User: The target is a cytochrome c domain-containing protein from Leptospiraceae, possibly just one domain of it: MKYLLAMPFVLLLSCTSAQVKTKDDARAAEIWLAACSFCHGVDGKPPAEWADKGMRKFGTFGMKMGFFFGGDKMRAGIARTIAEGKGTEMRPFKGHLTDAEIAALVRHIESL

The starting antibody Fv is: VH: EVQLVESGGGLVKPGGSLKLSCAASGFDFDDYAMSWVRQTPEKRLELVAHISYDSSYTYYPDTVKGRFTISRDNAKNTLYLQMSSLKSEDTAMYYCTRASFPLGYPAYWGQGTTLTVSS VL: DIVMTQSHKFMSTSVGDRVSITCKASQDISHWLAWYQQRPGQSPKLLIYSASRRHTGVPDRFTGSGSGTDFTFTISSVQAEDLAVYYCQQLMRYPYTFGGGTKLEIK

Co-folded model of the target and the binder:
Amino acid sequence: MKYLLAMPFVLLLSCTSAQVKTKDDARAAEIWLAACSFCHGVDGKPPAEWADKGMRKFGTFGMKMGFFFGGDKMRAGIARTIAEGKGTEMRPFKGHLTDAEIAALVRHIESL
Amino acid sequence: EVQLVESGGGLVKPGGSLKLSCAASGFDFDDYAMSWVRQTPEKRLELVAHISYDSSYTYYPDTVKGRFTISRDNAKNTLYLQMSSLKSEDTAMYYCTRASFPLGYPAYWGQGTTLTVSS
Amino acid sequence: DIVMTQSHKFMSTSVGDRVSITCKASQDISHWLAWYQQRPGQSPKLLIYSASRRHTGVPDRFTGSGSGTDFTFTISSVQAEDLAVYYCQQLMRYPYTFGGGTKLEIK
């Protein structure tokens, strides 16, 4: 805690850095569902149509090792892919999503 | 109910300036990106400015870049479009739009305000 | 810029008919396409987003299909109130360009 309160949205209270993260994290979850999950799957496991086209699974052992060994370099690479797009199937989101929202999406991907 | 009400349109000479306003109500304004879309007399539609919910990002197509400035006042729930160096080609109905979160489709449109640029 | 082409500026139909309006992109836009309806004297309304998903409150007679470069908007049974201009818009890449519109006339 403790006792900062109110709150609003998650567990108590207090923590200004947690509150800032909480808004961006809530937006990232909403962005994931509305903009990303169609191709990547809600849980990071692409639907069969997209898996058959070679869409990468998230939350794999390989990705967890990538985050563990790559750290901020891997996070920056994912952020760049979200911002700039990839190929003809993933649109760029720079200029549509803020840098804070993209960073929160990277955290969302890492948590899968 | 989402409501968007544009104002400030009028008749302006080429080279002139004008500022449009859009009063927003019925939703949490500071959670949404906003855009201006214009419709020419020939009924063509064009996105002319976009602003993120926190004003950290703006976009302008080349047709208006350097001449138009989008801004917002989240405390007043108001979107603005400052236009300068106006050309006859800028003659149009200007719509305030709320972009769908997070994909950016102009999902809700105001009634529009008319700009006429004529000598 | 990505050019969005609606090849028919006008289409004429009757109440109860099935009508389809096409939109072609100058390059692959995947499924990042929306359809709008603009009735006479009104502002545009979003009907379809992501090529095939209906916006809230849109009747199920309005459908969208296609991906890549070729897209179709279909009204399965035209009603008198469907007299409007229909626009497509791509949202793959800025500038998010619109098609030129197709005016549906009801005879």

Where does it sit?

Advisor: The site combines a helical face, including target R27, E30, I31 and A34, with the loop from T88 to T98. On the heavy chain (HC), Y53, F101 and P102 rest against the helical part, while L103 hydrogen-bonds to the loop through its backbone. The light chain (LC) gathers around target R91. Numbering is sequential along each chain. All structures and outcomes here are computed predictions, with no assay behind them.

User: What happens with HC S to T at position 52 and L to R at position 103?

Advisor: The predicted loss is large. In the starting design, HC S52 grazes target T98, and L103 lies against target A35 with backbone bonds to R91 and H96. This candidate has no reliable pose, so its contacts are unknown. Arginine may be unwelcome near target R91, but the swaps are not separated.

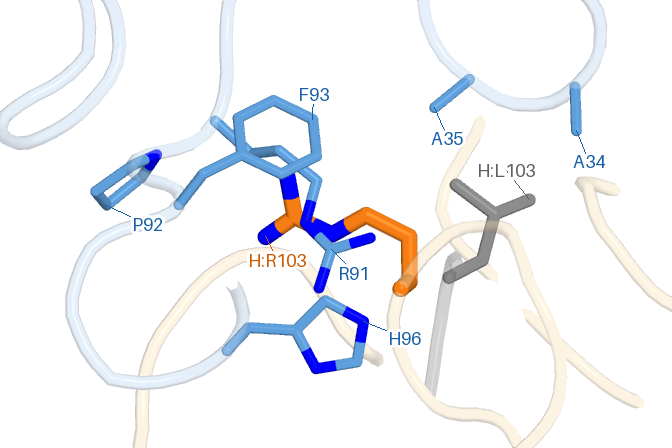
HC L to R at position 103, laid onto the earlier pose near target A35, R91 and H96, with the old side chain gray, the new one orange and target residues blue. Each close-up shows one of several predicted models, with close polar atoms joined by dashes; some don't hold up in repeat predictions, and the text doesn't count them.

User: And HC Y to Q at position 57, in CDR-H2?

Advisor: Computed binding goes up, making this the current lead. The tyrosine lies against target G95, whereas glutamine meets T98. Its flexible, polar side chain probably suits this stretch, and later models of the lead show it hydrogen-bonding to the target's L97 backbone.

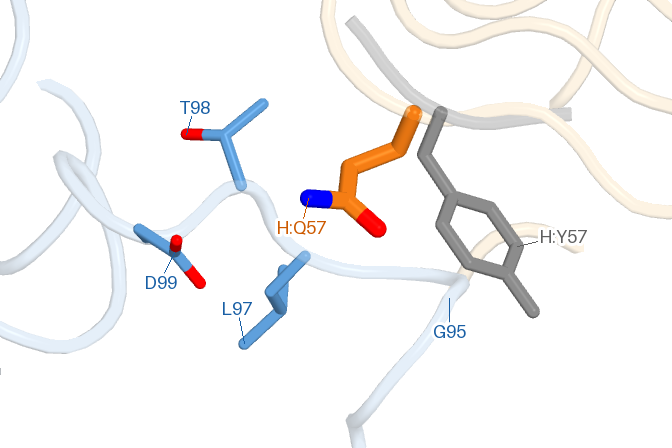
HC Y to Q at position 57, with target G95, L97, T98 and D99.

User: How about LC S to N at position 30 with M to W at position 92?

Advisor: This candidate is superior by the score, and both swaps join the current lead. LC position 30 makes no lasting contact either way. At 92, methionine touches target R91, while tryptophan covers M90 too and adds a backbone hydrogen bond to R91. LC Y96 also gains a bond to target H96. The broad indole ring is the likelier contributor, though it is not isolated here.

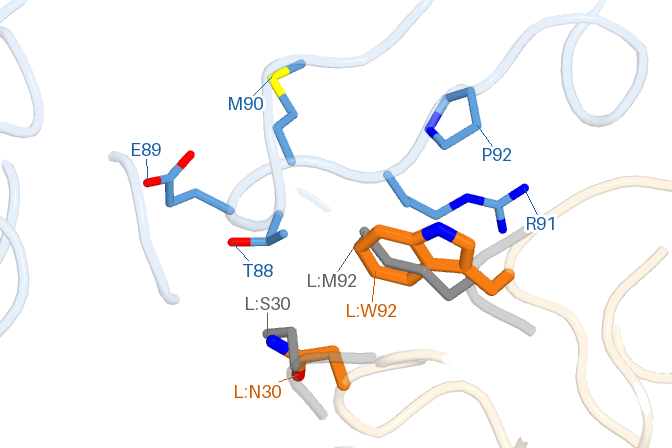
LC M to W at position 92 and S to N at position 30, with target M90, R91 and P92.

User: What of HC Y to W at position 53 and L to E at position 103?

Advisor: Together they are predicted to diminish binding sharply. In the lead, HC Y53 hydrogen-bonds to target D24 and touches R27, T98 and E101. Tryptophan, lacking the hydroxyl, reaches only K23 and R27. HC E103 trades a backbone bond to target H96 for one to R91 and leaves A34 and A35, nonpolar neighbors that probably suit leucine better.

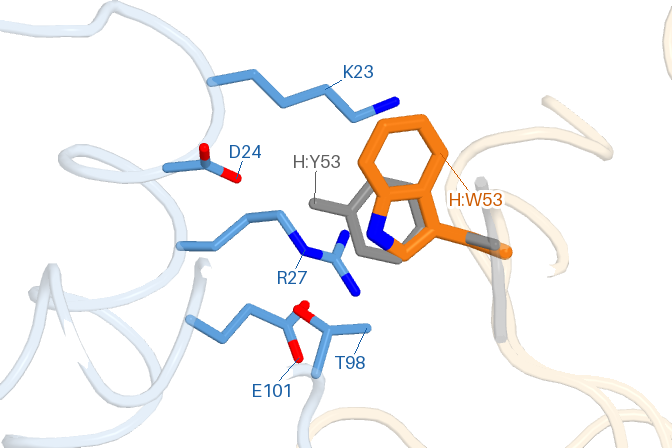
HC Y to W at position 53, with target K23, D24, R27, T98 and E101.

User: Take HC F to Y at position 101 and L to I at position 103, both in CDR-H3.

Advisor: Computed binding goes down steeply. HC F101 nestles against target R27, E30 and I31, but tyrosine only brushes E30 and A34. Isoleucine at HC 103 touches target A35, F93 and H96, losing A34 and the backbone bond to H96. Even an added hydroxyl or a shifted branch may disturb this loop's fit.

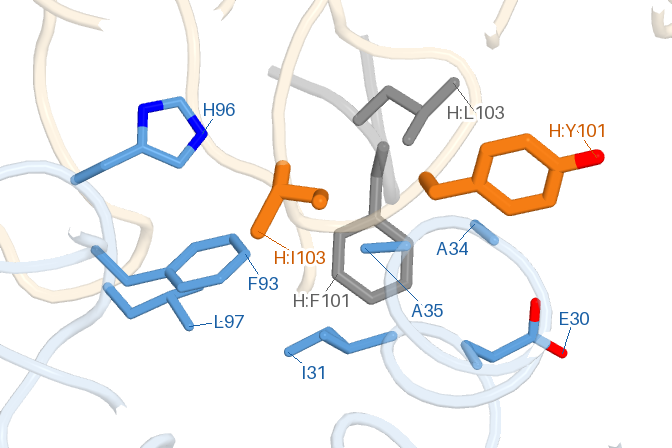
HC L to I at position 103 and F to Y at position 101, with target E30, I31, A35, F93 and H96.

User: What does LC L to Y at position 91 do?

Advisor: It is computed to be strongly unfavorable. The backbone bond to target R91 survives, but LC W32 loses target F93, HC P102 loses E30, and HC Q57 loses its L97 bond. The larger ring may unsettle the surrounding loops.

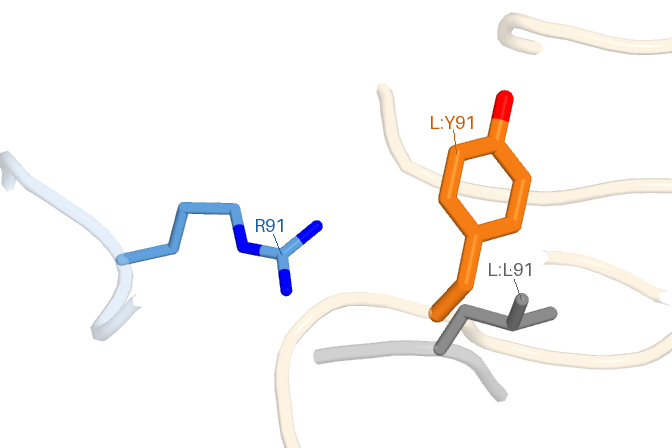
LC L to Y at position 91, with target R91.

User: And LC L to I at position 91 with R to S at position 93?

Advisor: Predicted binding is about level, so the current lead stays. LC I91 keeps the backbone bond to target R91, and S93 touches target P92 as arginine does, although LC Y96 lies less closely against target H96. A leucine-sized residue seems adequate at 91, and the long arginine looks dispensable at 93.

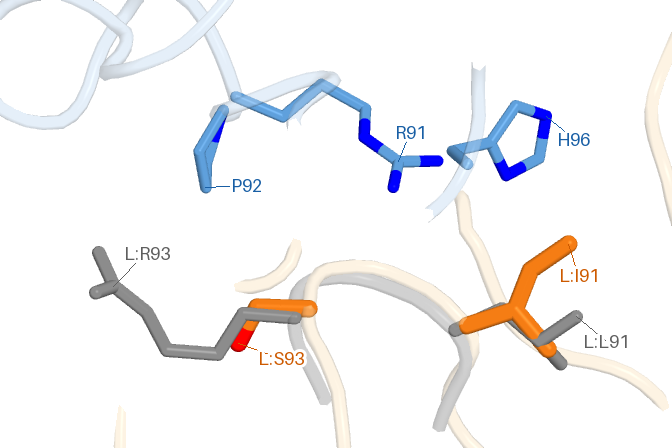
LC L to I at position 91 and R to S at position 93, with target R91, P92 and H96.

User: How do HC F to M at position 101 and P to E at position 102 fare?

Advisor: They bring a large predicted loss. Methionine only skims target R27 and E30, giving up phenylalanine's contact with I31. Glutamate keeps proline's neighbors, target E30, I31 and A34, but puts a negative charge beside E30. Repulsion, poorer packing and the loss of proline's rigidity could all contribute.

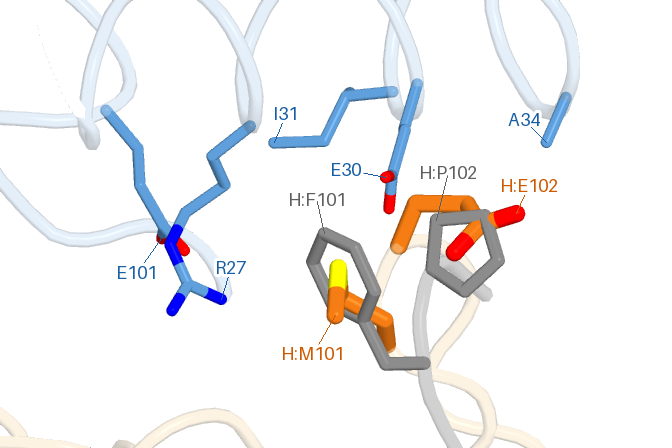
HC P to E at position 102 and F to M at position 101, with target R27, E30, I31 and A34.

User: What about HC D to G at position 30 and L to F at position 103?

Advisor: This candidate is far inferior by the score. HC D30 has a backbone bond to target K23 that disappears with glycine. HC F103 retains target A34 but loses A35 and the H96 bond. The ring may fit poorly in leucine's place, though the glycine could share responsibility.

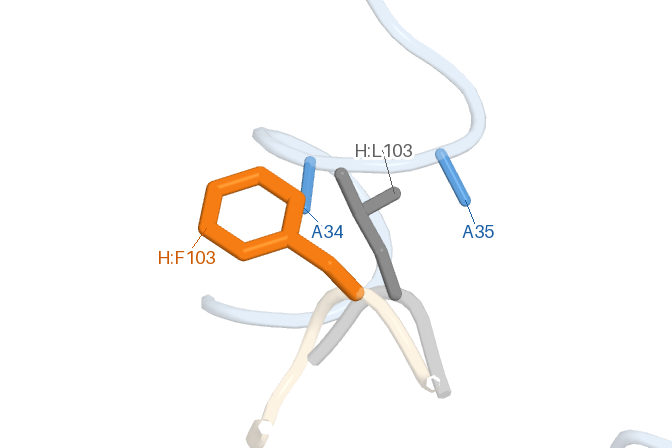
HC L to F at position 103, with target A34 and A35.

User: Suppose HC Q to Y at position 57 comes with LC W to M at position 92.

Advisor: Computed binding falls a long way. Both swaps restore starting residues. HC Y57 returns to target G95, abandoning T98 and the L97 backbone. LC M92 touches target T88 and R91 but loses M90 and the backbone bond to R91. New hydrogen bonds elsewhere apparently fail to compensate, which supports keeping the glutamine and tryptophan.

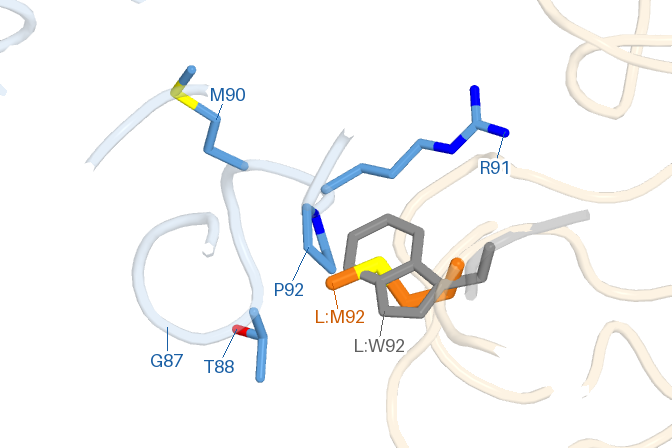
LC W to M at position 92, with target T88, M90, R91 and P92.

User: And HC Y to H at position 105, in CDR-H3?

Advisor: That swap is computed to be unfavorable. Neither residue holds a contact with the target, yet HC L103 and LC Y96 lose their bonds to target H96, while HC P102 gains one and leaves E30. The tyrosine may support the loop's shape indirectly.

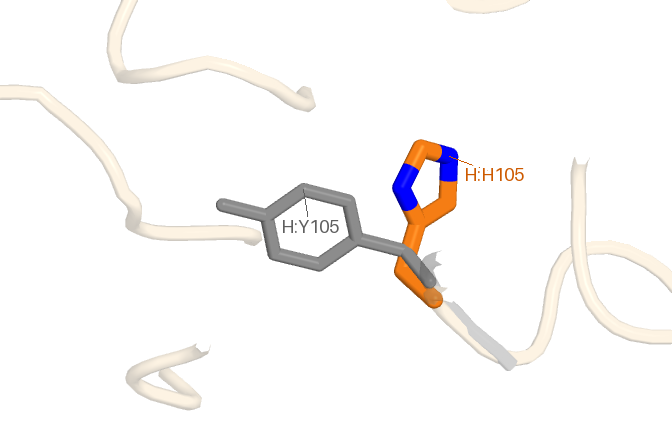
HC Y to H at position 105, with no target residue close enough to draw.

User: What comes of HC Q to Y at position 57 with F to G at position 101?

Advisor: The result is a heavy predicted loss. HC Y57 again exchanges target L97 and T98 for G95. Glycine has no side chain to cover target R27, E30 and I31, and HC P102 loses A34. Tyrosine at 57 is already the poorer choice by the score, so glycine's share is uncertain.

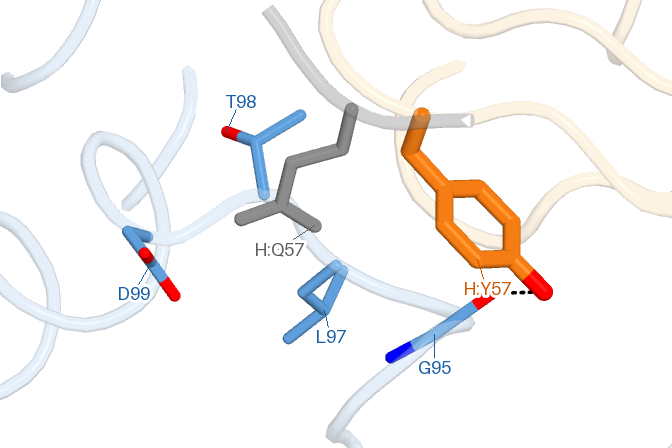
HC Q to Y at position 57, with target G95, L97, T98 and D99.

User: How about HC D to Y at position 30 and LC Y to D at position 96?

Advisor: Computed binding hardly moves, and neither swap is kept. HC Y30 rests against target K23 in place of the backbone bond. LC D96 loses tyrosine's hydrogen bond to target R91 but keeps the one to H96. A small polar residue may suffice there, or added LC contacts with target T88 and H96 may offset a cost.

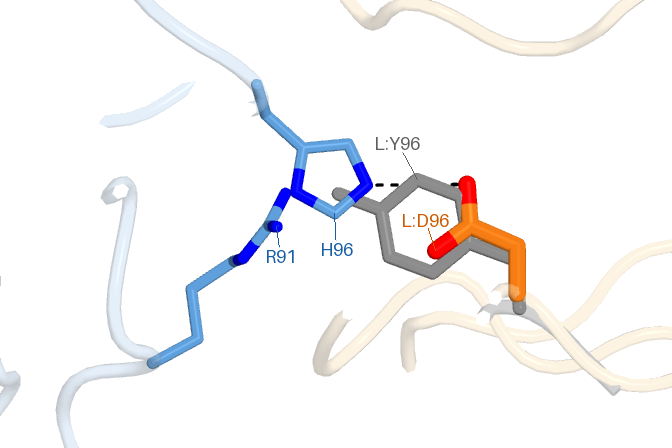
LC Y to D at position 96, with target R91 and H96.

User: And LC W to F at position 32 with Y to L at position 96?

Advisor: The pair is predicted to diminish binding greatly. LC W32 spans target R91 and F93, whereas the smaller phenylalanine reaches only R91. Leucine cannot make tyrosine's side-chain hydrogen bonds and drops away from both target R91 and H96. Set beside the aspartate candidate, this hints that LC 96 needs polarity, though the smaller ring at 32 may also matter.

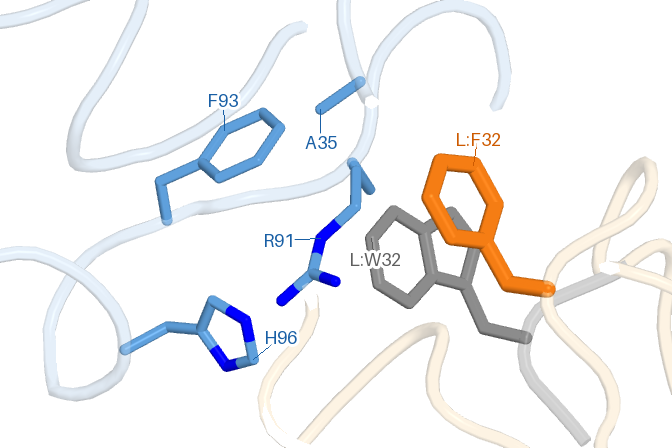
LC W to F at position 32, with target A35, R91, F93 and H96.

User: What does HC Y to I at position 53 do?

Advisor: It is inferior by the score. Isoleucine loses the hydrogen bond to target D24 and only grazes R27, T98 and E101, while HC Q57 lets go of L97 and T98. Tyrosine's reach and hydroxyl both seem useful on this polar patch.

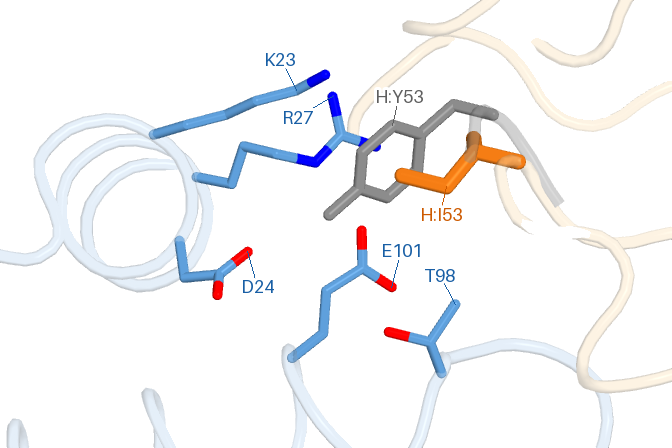
HC Y to I at position 53, with target D24, R27, T98 and E101.

User: Consider HC F to G at position 101 and LC W to M at position 32.

Advisor: Computed binding drops markedly. The swaps remove the ring against target R27, E30 and I31 along with the ring against R91 and F93. No trustworthy pose emerges, so weakened packing on both parts of the site is only an inference.

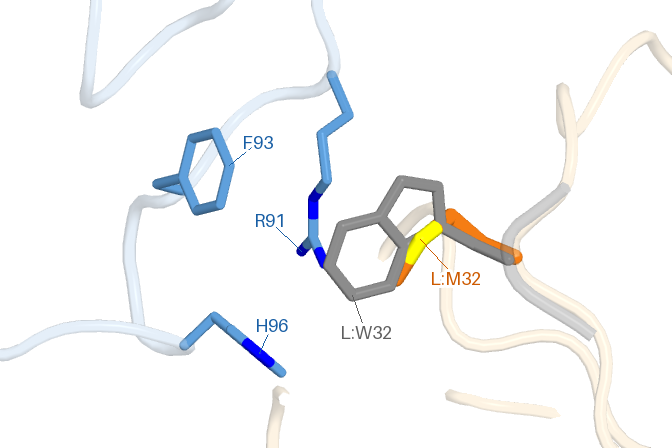
LC W to M at position 32, laid onto the earlier pose near target R91, F93 and H96.

User: What about LC D to S at position 28 and R to N at position 93?

Advisor: This is a predicted gain, and it becomes the current lead. LC D28 has no persistent contact in the previous lead, and serine just brushes target T88. LC N93 touches target P92 as arginine does. Both swaps remove a charge, but these contacts do little to explain the gain.

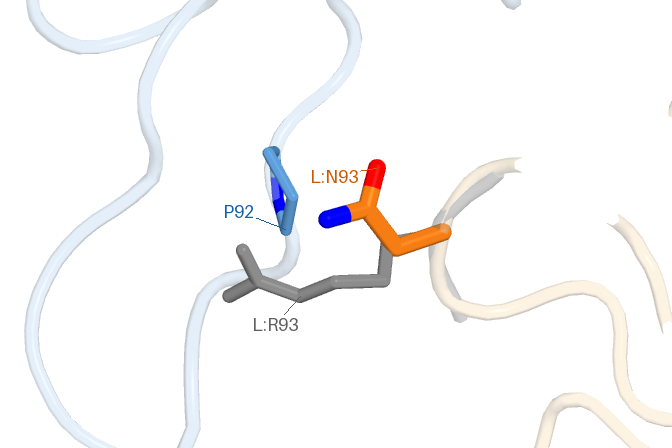
LC R to N at position 93, with target P92.

User: Which design comes out best overall?

Advisor: That one, carrying HC Q57 and LC S28, N30, W92 and N93. It is far superior to the start by the score, with a moderately confident predicted interface: VH: EVQLVESGGGLVKPGGSLKLSCAASGFDFDDYAMSWVRQTPEKRLELVAHISYDSSQTYYPDTVKGRFTISRDNAKNTLYLQMSSLKSEDTAMYYCTRASFPLGYPAYWGQGTTLTVSS VL: DIVMTQSHKFMSTSVGDRVSITCKASQSINHWLAWYQQRPGQSPKLLIYSASRRHTGVPDRFTGSGSGTDFTFTISSVQAEDLAVYYCQQLWNYPYTFGGGTKLEIK

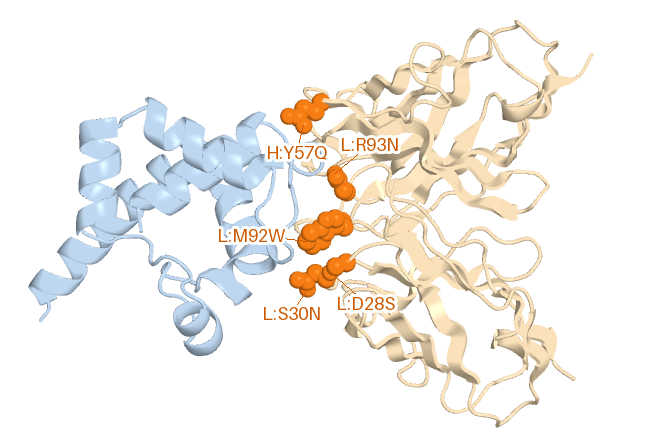
The final complex, with the target pale blue, the binder pale orange and side chains that differ from the start as orange spheres.

User: So what does this target want from a binder?

Advisor: On the helical face, the predictions favor HC F101, P102 and L103 as a close-fitting nonpolar run across target R27 to A35, and tyrosine at HC 53 to reach D24. Along the target's L97 to D99 backbone, they favor the hydrogen-bonding glutamine at HC 57. Around target R91, they favor broad tryptophan rings at LC 32 and 92, a leucine-sized residue at LC 91, and a polar partner for target H96 at LC 96. Small neutral residues suit LC 28 and 93.

Single swaps argue against tyrosine at LC 91 or HC 57, isoleucine at HC 53 and histidine at HC 105. With less certainty, since the evidence comes from paired swaps, the predictions also disfavor negative charge beside target E30, shrinking LC W32, and replacing HC F101 or L103, even with similar residues.